# Designing an antibody against ribosomal protein bS20

The target is bacterial small ribosomal subunit protein bS20: MANTRSAAKRARQTVKRSLRNRSAVTRLRTMQRQVRSAATPSGDQIRAVISAIDKAAKRGVIHLNAANRRKARLNKALATL

The starting antibody Fv, numbered sequentially along its heavy (H:) and light (L:) chains, is: VH: EVQLQQSGPELVKPGASVKMSCKASGYTFTNHFMHWVKQKPGQGLEWIGYIAPRKGVIKYNEKFKGKATLTSDKSSSTAYMELSSLTSEDSAVYYCARNDYFDYWGQGTLVTVSA VL: DIVMTQSPATLSVTPGDRVSLSCRASQSIDDYLHWYRQKSHESPRLLIKYADELESGIPSRFSGSGSGSDFTLSINSVEPEDVGVYYCQNSDYDPYTFGSGTKLEIK

Predicted complex (target, then binder):
């Protein structure tokens, strides 16, 4: 019976972490769409999105391979600017 | 109004080279990628590569390395593509197109390779 | 290389019909998918960018949906000027690749 309380705690922490992760992913997606929809996105906007991607990858919110793909697309945009 | 005006049709012999142009107007040339696309008669579309004019960054589809050479002239807002060692397989319409989502296209340059 | 598979190859319709054109990528391209229409003897024209963003100046009867590897272009009431070949295009992976096209015809 002691394992039931530990299981409940782990379940609550899993739900909280999942909600936080979904919010971070949604925010990143919104930032990326704003950059690629702009006629002339600023280099500062692009670098801010890259920083947000790096932070998300460090926290484990997104996988490193996904982070690298997203950054590669943004670095291509910086090459134009 | 954004416009991409391409050079006129070319009739060339096998083994020759051809250089075509794509003159941009109505926007800041150096702020956008310029892509090139091949379309053989009655067929689909094939991506050749792009140039980013401000820094001169170029990317080729591996299939077209050694065949196509992309350049640009910022002062005239013109992108160029040269095709070398022409064969009948190079007979096509060649388009320039702006950005990664190709929001504007040139009218196309017809290249006909005939002996 | 990412293969873009379009279906059907040809679609014959009556004006006013609702139509859907399918495009599938051989692996996920997120929403880096664009749709073009090419009328006879013309350059292609952008209709939809990033899977679902209607390009300025394109009629609202056109819409796009999908993400990942499965995408749809819809025309909710076909008009005679919609005749042409429709292409989807991957811009996520090098080389950028196009589908083989869907030809839309009026009966």
């Amino acid at each position: 019976m002691a394992n039931t309380r530990s299981a409940a705690k782990r379940a609550r922490q899993t739900v909280k972490r999942s909600l936080r992760n979904r919010s971070a992913v949604t925010r990143l997606r919104t930032m990326q769409r704003q950059v690629r929809s702009a006629a002339t996105p600023s280099g500062d906007q692009i670098r801010a999105v890259i920083s947000a991607i790096d932070k998300a990858a460090k926290r484990g919110v997104i996988h490193l391979n996904a982070a690298n793909r997203r950054k590669a697309r943004l670095n291509k945009a910086l090459a134009t600017l | 109004e954004v416009q991409l005006q391409q050079s006129g049709p070319e009739l060339v012999k096998p083994g020759a080279s051809v250089k075509m142009s794509c003159k941009a107007s109505g926007y800041t040339f150096t702020n956008h990628f310029m892509h090139w696309v091949k379309q053989k008669p009655g067929q689909g579309l094939e991506w050749i590569g792009y140039i980013a004019p401000r820094k001169g960054v170029i990317k080729y589809n591996e299939k077209f390395k050694g065949k196509a050479t992309l350049t640009s002239d910022k002062s005239s807002s013109t992108a160029y593509m040269e095709l070398s060692s022409l064969t009948s397989e190079d007979s096509a319409v060649y388009y320039c197109a702006r950005n990664d989502y190709f929001d504007y296209w040139g009218q196309g340059t017809l290249v006909t390779v005939s002996a | 290389d990412i293969v873009m598979t379009q279906s059907p190859a040809t679609l014959s319709v009556t004006p006013g019909d609702r139509v859907s054109l399918s495009c599938r990528a051989s692996q996920s391209i997120d929403d880096y998918l664009h749709w073009y229409r090419q009328k006879s003897h013309e350059s292609p024209r952008l209709l939809i960018k990033y899977a679902d963003e209607l390009e300025s100046g394109i009629p609202s009867r056109f819409s796009g949906s999908g993400s990942g590897s499965d995408f749809t272009l819809s025309i909710n009431s076909v008009e005679p000027e919609d005749v042409g070949v429709y292409y989807c295009q991957n811009s996520d992976y090098d080389p950028y690749t196009f589908g083989s096209g869907t030809k839309l015809e009026i009966k």

All structures and outcomes here are computed predictions, not laboratory measurements.

## H:H35Y+H:R54I

Q: H:His35 grazes the target's Lys76, while H:Arg54 rests against Leu81 and hydrogen-bonds to the backbone of Thr80 and Leu81 (unprefixed residues are the target's). How do tyrosine and isoleucine fare?

A: This candidate ranks far lower and yields no reliable pose, so the starting design remains the template. Isoleucine cannot make those side-chain hydrogen bonds and tyrosine may crowd the interface, but either could be responsible.

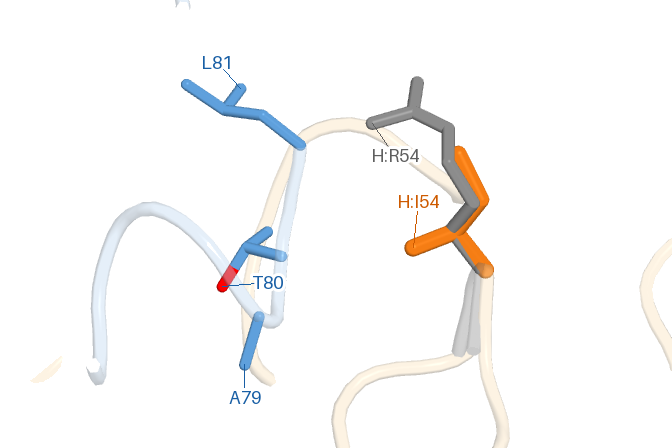
H:R54I overlaid on the earlier pose near Ala79, Thr80 and Leu81, with the old side chain gray, the new one orange and target residues blue. These views use one predicted model apiece and draw its polar contacts as dashes; the text follows the consensus of the predictions, so the two can differ.

## H:F33L+L:D52N

Q: H:Phe33 lies against Lys76 and Thr80, and L:Asp52 forms a salt bridge with Arg33. What follows from trading away the ring and the charge?

A: Predicted binding is improved, and this becomes the template. H:Leu33 keeps the same partners, while L:Asn52 has no stable contact. H:Ala52 and H:Val57 now meet Ala79, and H:Asn31 leaves Thr40. The smaller leucine may let the heavy chain settle closer, though neither change is tested alone.

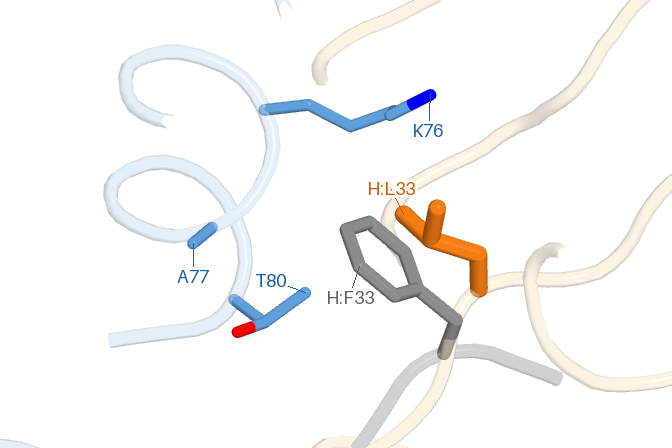
H:F33L beside Lys76, Ala77 and Thr80.

## H:Y50L+L:D30V

Q: H:Tyr50 leans on Lys76, and L:Asp30 pairs with Arg29 in the template. What do aliphatic side chains do here?

A: The candidate scores far below the template and is dropped. With no trustworthy pose, the cause is uncertain, but leucine may offer a poorer surface than a flat ring for the lysine's carbon chain.

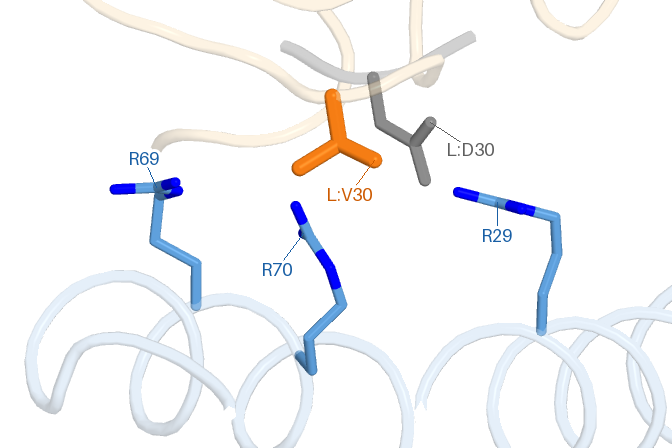
L:D30V near Arg29, Arg69 and Arg70.

## H:N31S+H:Y50W

Q: H:Asn31 only brushes Thr80, and H:Tyr50 supports Lys76. What happens when the first shrinks and the second grows?

A: The modelled interface improves, and both changes are kept. H:Ser31 and H:Trp50 retain the same partners, and H:Arg54 gains a hydrogen bond to the Leu81 backbone. A broad indole can suit a lysine, but the gain cannot be assigned to either change.

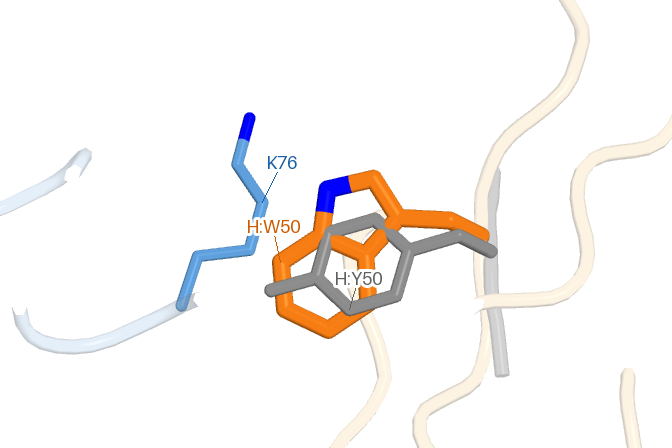
H:Y50W next to Lys76.

## L:Y32V

Q: L:Tyr32 sits against Arg36 and Arg73. How does the smaller valine compare?

A: It ranks lower, so tyrosine stays. L:Val32 reaches only Arg73, and L:Asp30 loses a salt bridge with Arg33. The ring probably gives the arginines a broad surface that valine cannot supply.

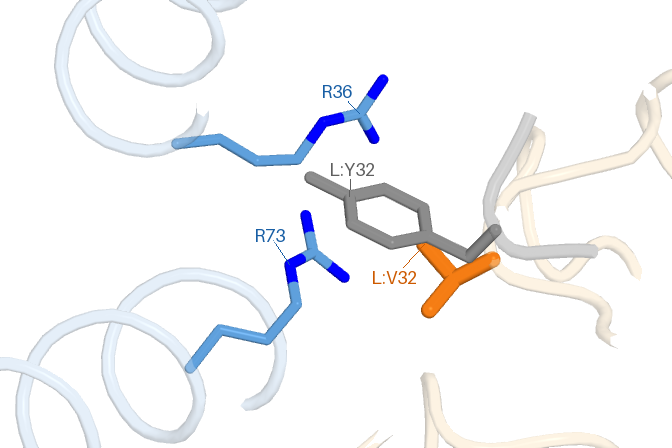
L:Y32V with Arg36 and Arg73.

## H:R54S+L:D31E

Q: H:Arg54 holds the target's C-terminus at Thr80 and Leu81, and L:Asp31 bridges to Arg33 and Arg36. What if the base becomes serine and the acid lengthens?

A: Predicted binding is reduced, and the template stands. L:Glu31 keeps its bridges, but H:Ser54 retains only hydrogen bonding to the Leu81 backbone. L:Asp30 also swaps Arg29 and Arg33 for Arg73. Lost reach at H:54 is a plausible cause, although the longer acid may contribute.

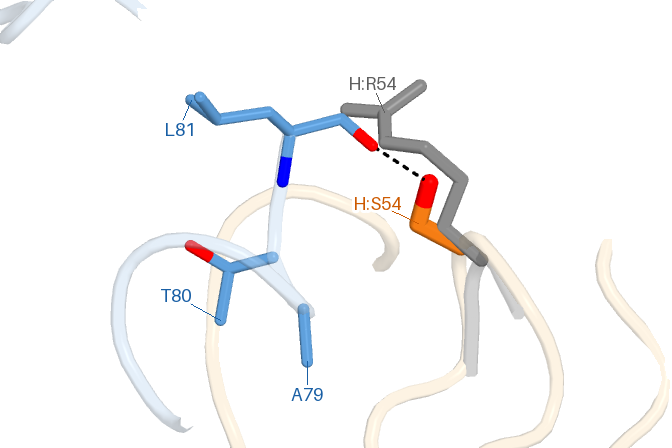
H:R54S near Ala79, Thr80 and Leu81.

## H:T30I+H:H32N

Q: H:Thr30 and H:His32 both skim Thr80. What comes of replacing them?

A: The pair is predicted to be neutral and is not adopted. H:Ile30 still skims Thr80, H:Asn32 makes no lasting contact, and H:Lys55 gains a hydrogen bond to the Leu81 backbone. These rim positions seem to contribute little.

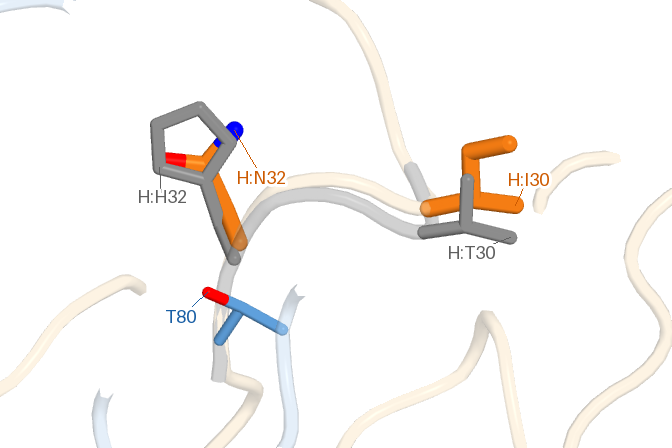
H:T30I and H:H32N beside Thr80.

## H:T30I+H:S31D+L:Y32E+L:Y96S

Q: H:Thr30 and H:Ser31 graze Thr80, L:Tyr32 contacts Arg36 and Arg73, and L:Tyr96 hydrogen-bonds to Lys76. How does this more acidic, less aromatic candidate do?

A: The modelled interface deteriorates sharply, and it is set aside. L:Glu32 forms a salt bridge with Arg73 but misses Arg36, L:Ser96 lets go of Lys76, and L:Asp30 loses Arg33. The changed heavy-chain residues stay peripheral, while H:Trp50 picks up Ala79. Added charge apparently does not make up for the missing tyrosines.

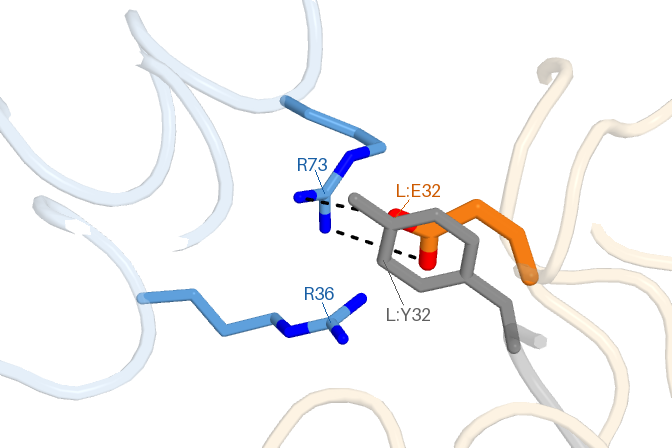
L:Y32E with Arg36 and Arg73.

## H:S31L+L:Y32Q

Q: H:Ser31 lies at the edge of Thr80, and L:Tyr32 spans Arg36 and Arg73. What do leucine and uncharged glutamine bring?

A: This candidate ranks far lower and is discarded. H:Leu31 merely brushes Thr40 and Thr80, L:Gln32 contacts only Arg73, and L:Asp30 moves from Arg29 and Arg33 to Arg73. Every replacement of L:Tyr32 accompanies a decline, suggesting its ring matters, though leucine may share the responsibility here.

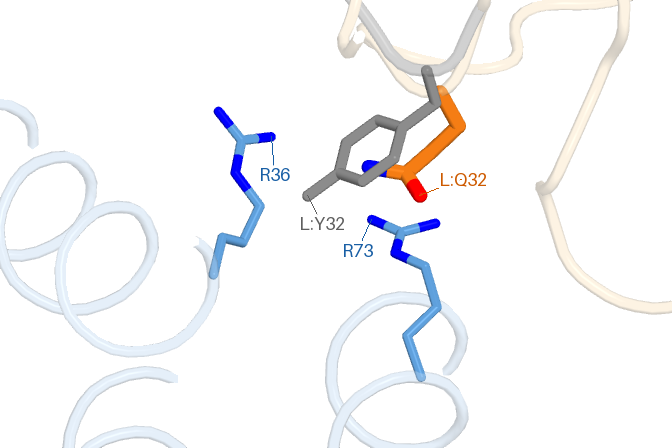
L:Y32Q with Arg36 and Arg73.

## L:S91N

Q: L:Ser91 has no consistent contact with the target. What does asparagine do in its place?

A: The change is predicted to be beneficial and joins the template. L:Asn91 hydrogen-bonds to Arg73 through both backbone and side chain, although H:Arg54 loses a bond to the Leu81 backbone. The longer amide likely brings an oxygen within reach of the guanidinium group.

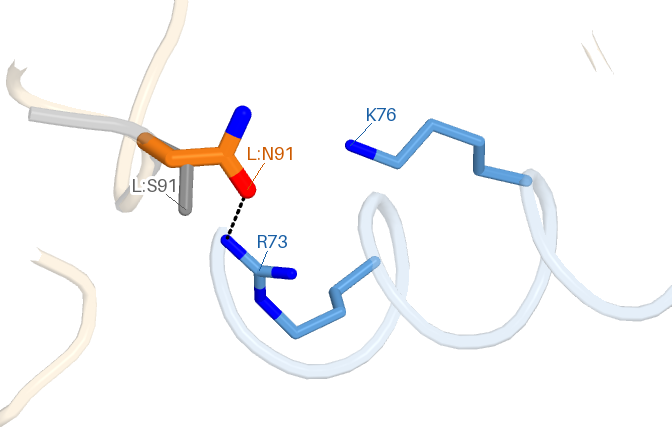
L:S91N near Arg73 and Lys76.

## H:T30I+H:V57I+L:I29L+L:D92E

Q: H:Thr30 grazes Thr80, H:Val57 rests on Ala79, L:Ile29 has no regular partner, and L:Asp92 now makes a backbone hydrogen bond to Arg73. How do these changes combine?

A: The candidate scores above the template and replaces it. L:Glu92 forms salt bridges with Arg69 and Arg73, and H:Arg54 regains its Leu81 bond. The other changed positions keep their earlier roles. Glutamate's extra reach is a plausible explanation, but it is not isolated.

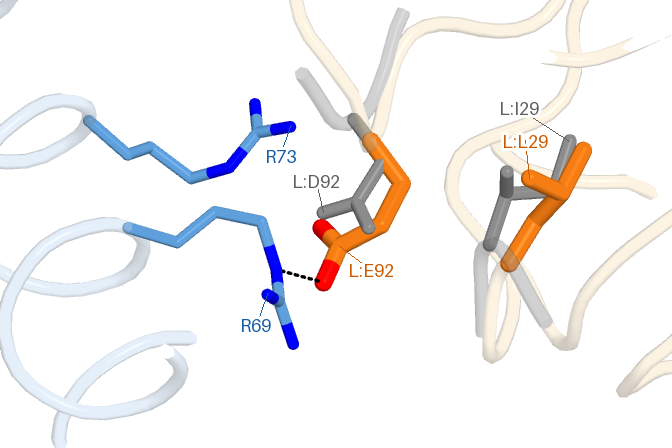
L:D92E and L:I29L shown with Arg69 and Arg73.

## H:R54K

Q: H:Arg54 lies along Leu81 and hydrogen-bonds to the backbone there and at Thr80. How does lysine compare?

A: Predicted binding is essentially unchanged, and arginine is retained. H:Lys54 loses the Thr80 bond but still bonds to and lies along Leu81. A long, positive side chain may be what this site needs.

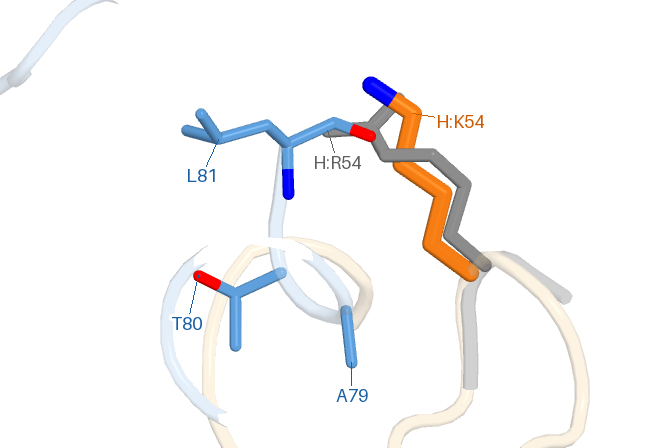
H:R54K near Ala79, Thr80 and Leu81.

## H:L33Y+H:D100Y+L:D31Q+L:Y93Q

Q: H:Leu33 contacts Lys76 and Thr80, H:Asp100 bridges to Arg73 and Lys76, L:Asp31 bridges to Arg33 and Arg36, and L:Tyr93 rests on Arg69. What happens with tyrosines and glutamines here?

A: The set is predicted to be strongly deleterious and is not kept. No dependable pose emerges. Removing acids that face basic residues, while adding bulk around Lys76, probably disrupts the fit, but individual effects cannot be separated.

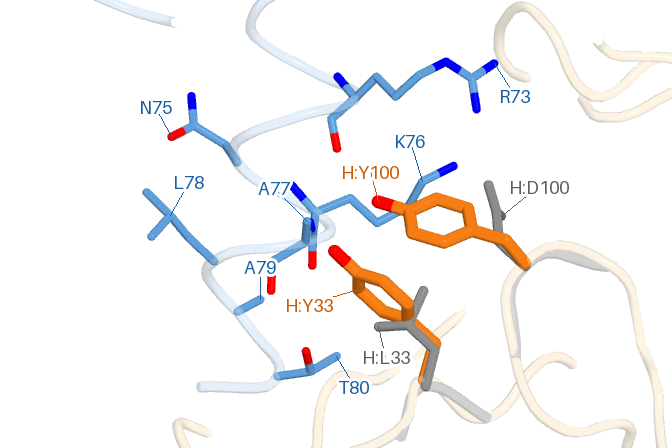
H:L33Y and H:D100Y overlaid on the earlier pose near Arg73, Lys76, Ala79 and Thr80.

## H:W50Y+H:D100N

Q: H:Trp50 supports Lys76, and H:Asp100 pairs with both Arg73 and Lys76. What about a smaller ring and a neutral amide?

A: The candidate scores far below the template, which stays. H:Tyr50 still meets Lys76, but H:Asn100 has no stable partner. H:Ala52 leaves Ala79 and L:Asp30 loses its bridges, while L:Glu53 gains a hydrogen bond to Ser37. Since asparagine nearly matches aspartate in shape, the missing charge is the likely cause.

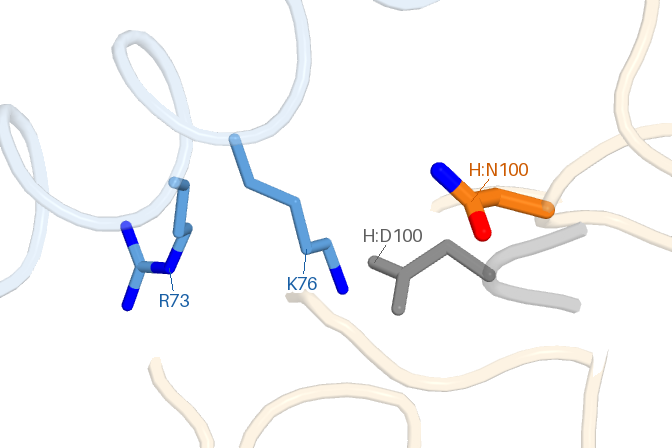
H:D100N with Arg73 and Lys76.

## L:D30R

Q: L:Asp30 forms salt bridges with Arg29 and Arg33. What does reversing its charge do?

A: Predicted binding is about the same, and aspartate stays. L:Arg30 hydrogen-bonds to Gln32 and lies against Arg70, despite the nearby positive charges of Arg70 and Arg73. L:Tyr32 also bonds to Gln32. These new contacts may offset the lost bridges, so an acid seems optional here.

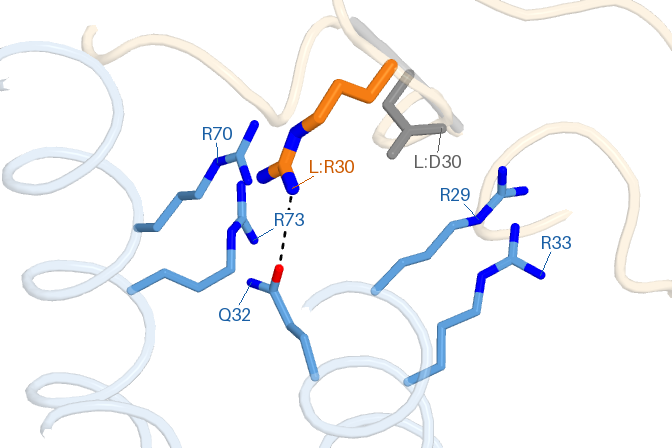
L:D30R among Arg29, Gln32, Arg33, Arg70 and Arg73.

## H:W50Y

Q: H:Trp50 lies against Lys76. What does restoring tyrosine do on its own?

A: It is predicted to be neutral, and the template keeps tryptophan. H:Tyr50 contacts the same lysine, so either ring appears adequate. This points to H:D100N as the cause of the large decline when the two changes are paired.

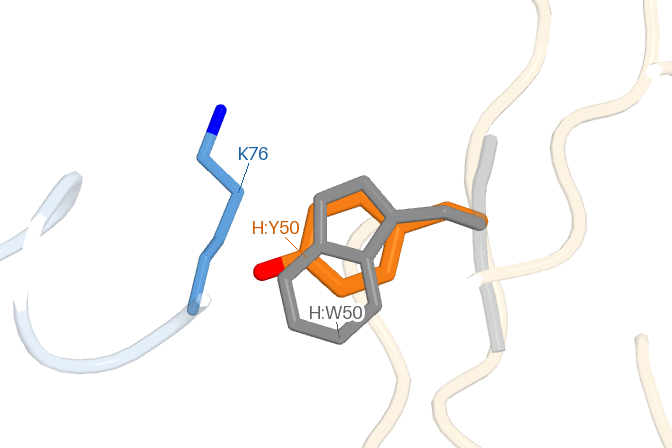
H:W50Y next to Lys76.

## L:Y93Q

Q: L:Tyr93 rests on Arg69. How does glutamine fare by itself?

A: The candidate ranks about level with the template and is not carried forward. L:Gln93 still meets Arg69, H:Trp50 gains Ala79, and L:Glu92 loses its Arg73 bridge. A ring seems unnecessary here, so the earlier collapse involving L:Y93Q probably arises from its companion changes.

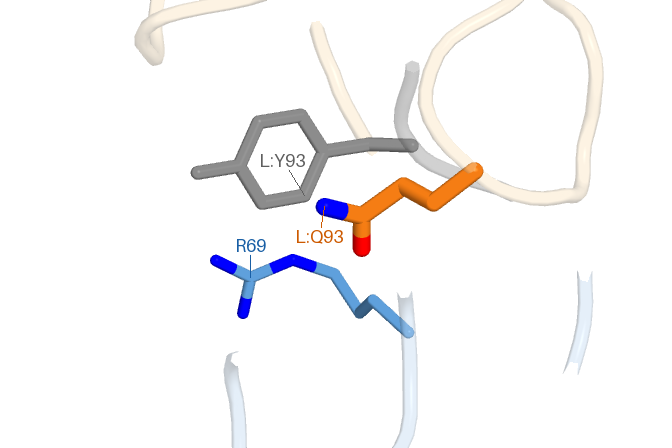
L:Y93Q beside Arg69.

## The final design

The best design carries H:T30I+H:N31S+H:F33L+H:Y50W+H:V57I and L:I29L+L:D52N+L:S91N+L:D92E. It ranks far higher than the start, and its interface is predicted with confidence.

Its sequence is: VH: EVQLQQSGPELVKPGASVKMSCKASGYTFISHLMHWVKQKPGQGLEWIGWIAPRKGIIKYNEKFKGKATLTSDKSSSTAYMELSSLTSEDSAVYYCARNDYFDYWGQGTLVTVSA VL: DIVMTQSPATLSVTPGDRVSLSCRASQSLDDYLHWYRQKSHESPRLLIKYANELESGIPSRFSGSGSGSDFTLSINSVEPEDVGVYYCQNNEYDPYTFGSGTKLEIK

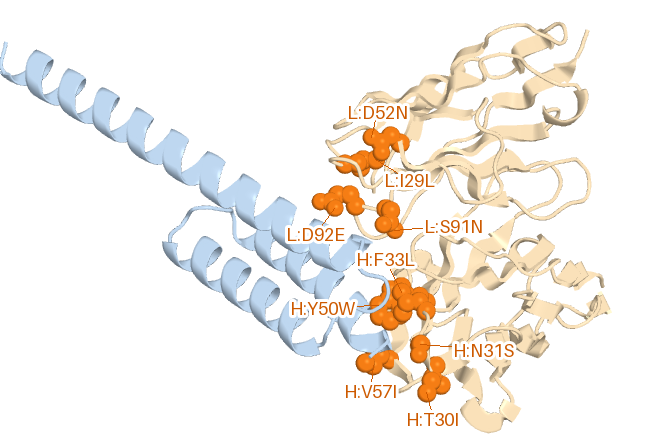
The final complex, with the target pale blue, the binder pale orange and side chains that differ from the start as orange spheres.

## What bS20 wants from a binder

The predictions favor acids and rings arranged around a basic helical surface, centred on Arg73 and Lys76. The clearest cases are aspartate at H:100, bridging to both, tyrosine at L:32 against Arg73, and asparagine at L:91 hydrogen-bonding to it. Lys76 also lies against a ring at H:50, either tryptophan or tyrosine, and bonds to L:Tyr96.

Further out, L:Glu92 pairs with Arg69 and Arg73, L:Asp31 with Arg33 and Arg36, and L:Glu53 with Arg36, though none is tested alone. Toward the C-terminus, the models favor aliphatic side chains at H:33 and H:57 against Thr80 and Ala79, and arginine or lysine at H:54 to hold Leu81.

The predictions argue against neutralizing H:Asp100 or removing the L:32 ring and, less directly, against a short or nonpolar H:54 or a nonaromatic H:50. Not every modelled contact is needed: L:30 accepts arginine, L:93 accepts glutamine, and L:52 gives up its salt bridge in a candidate that ranks higher.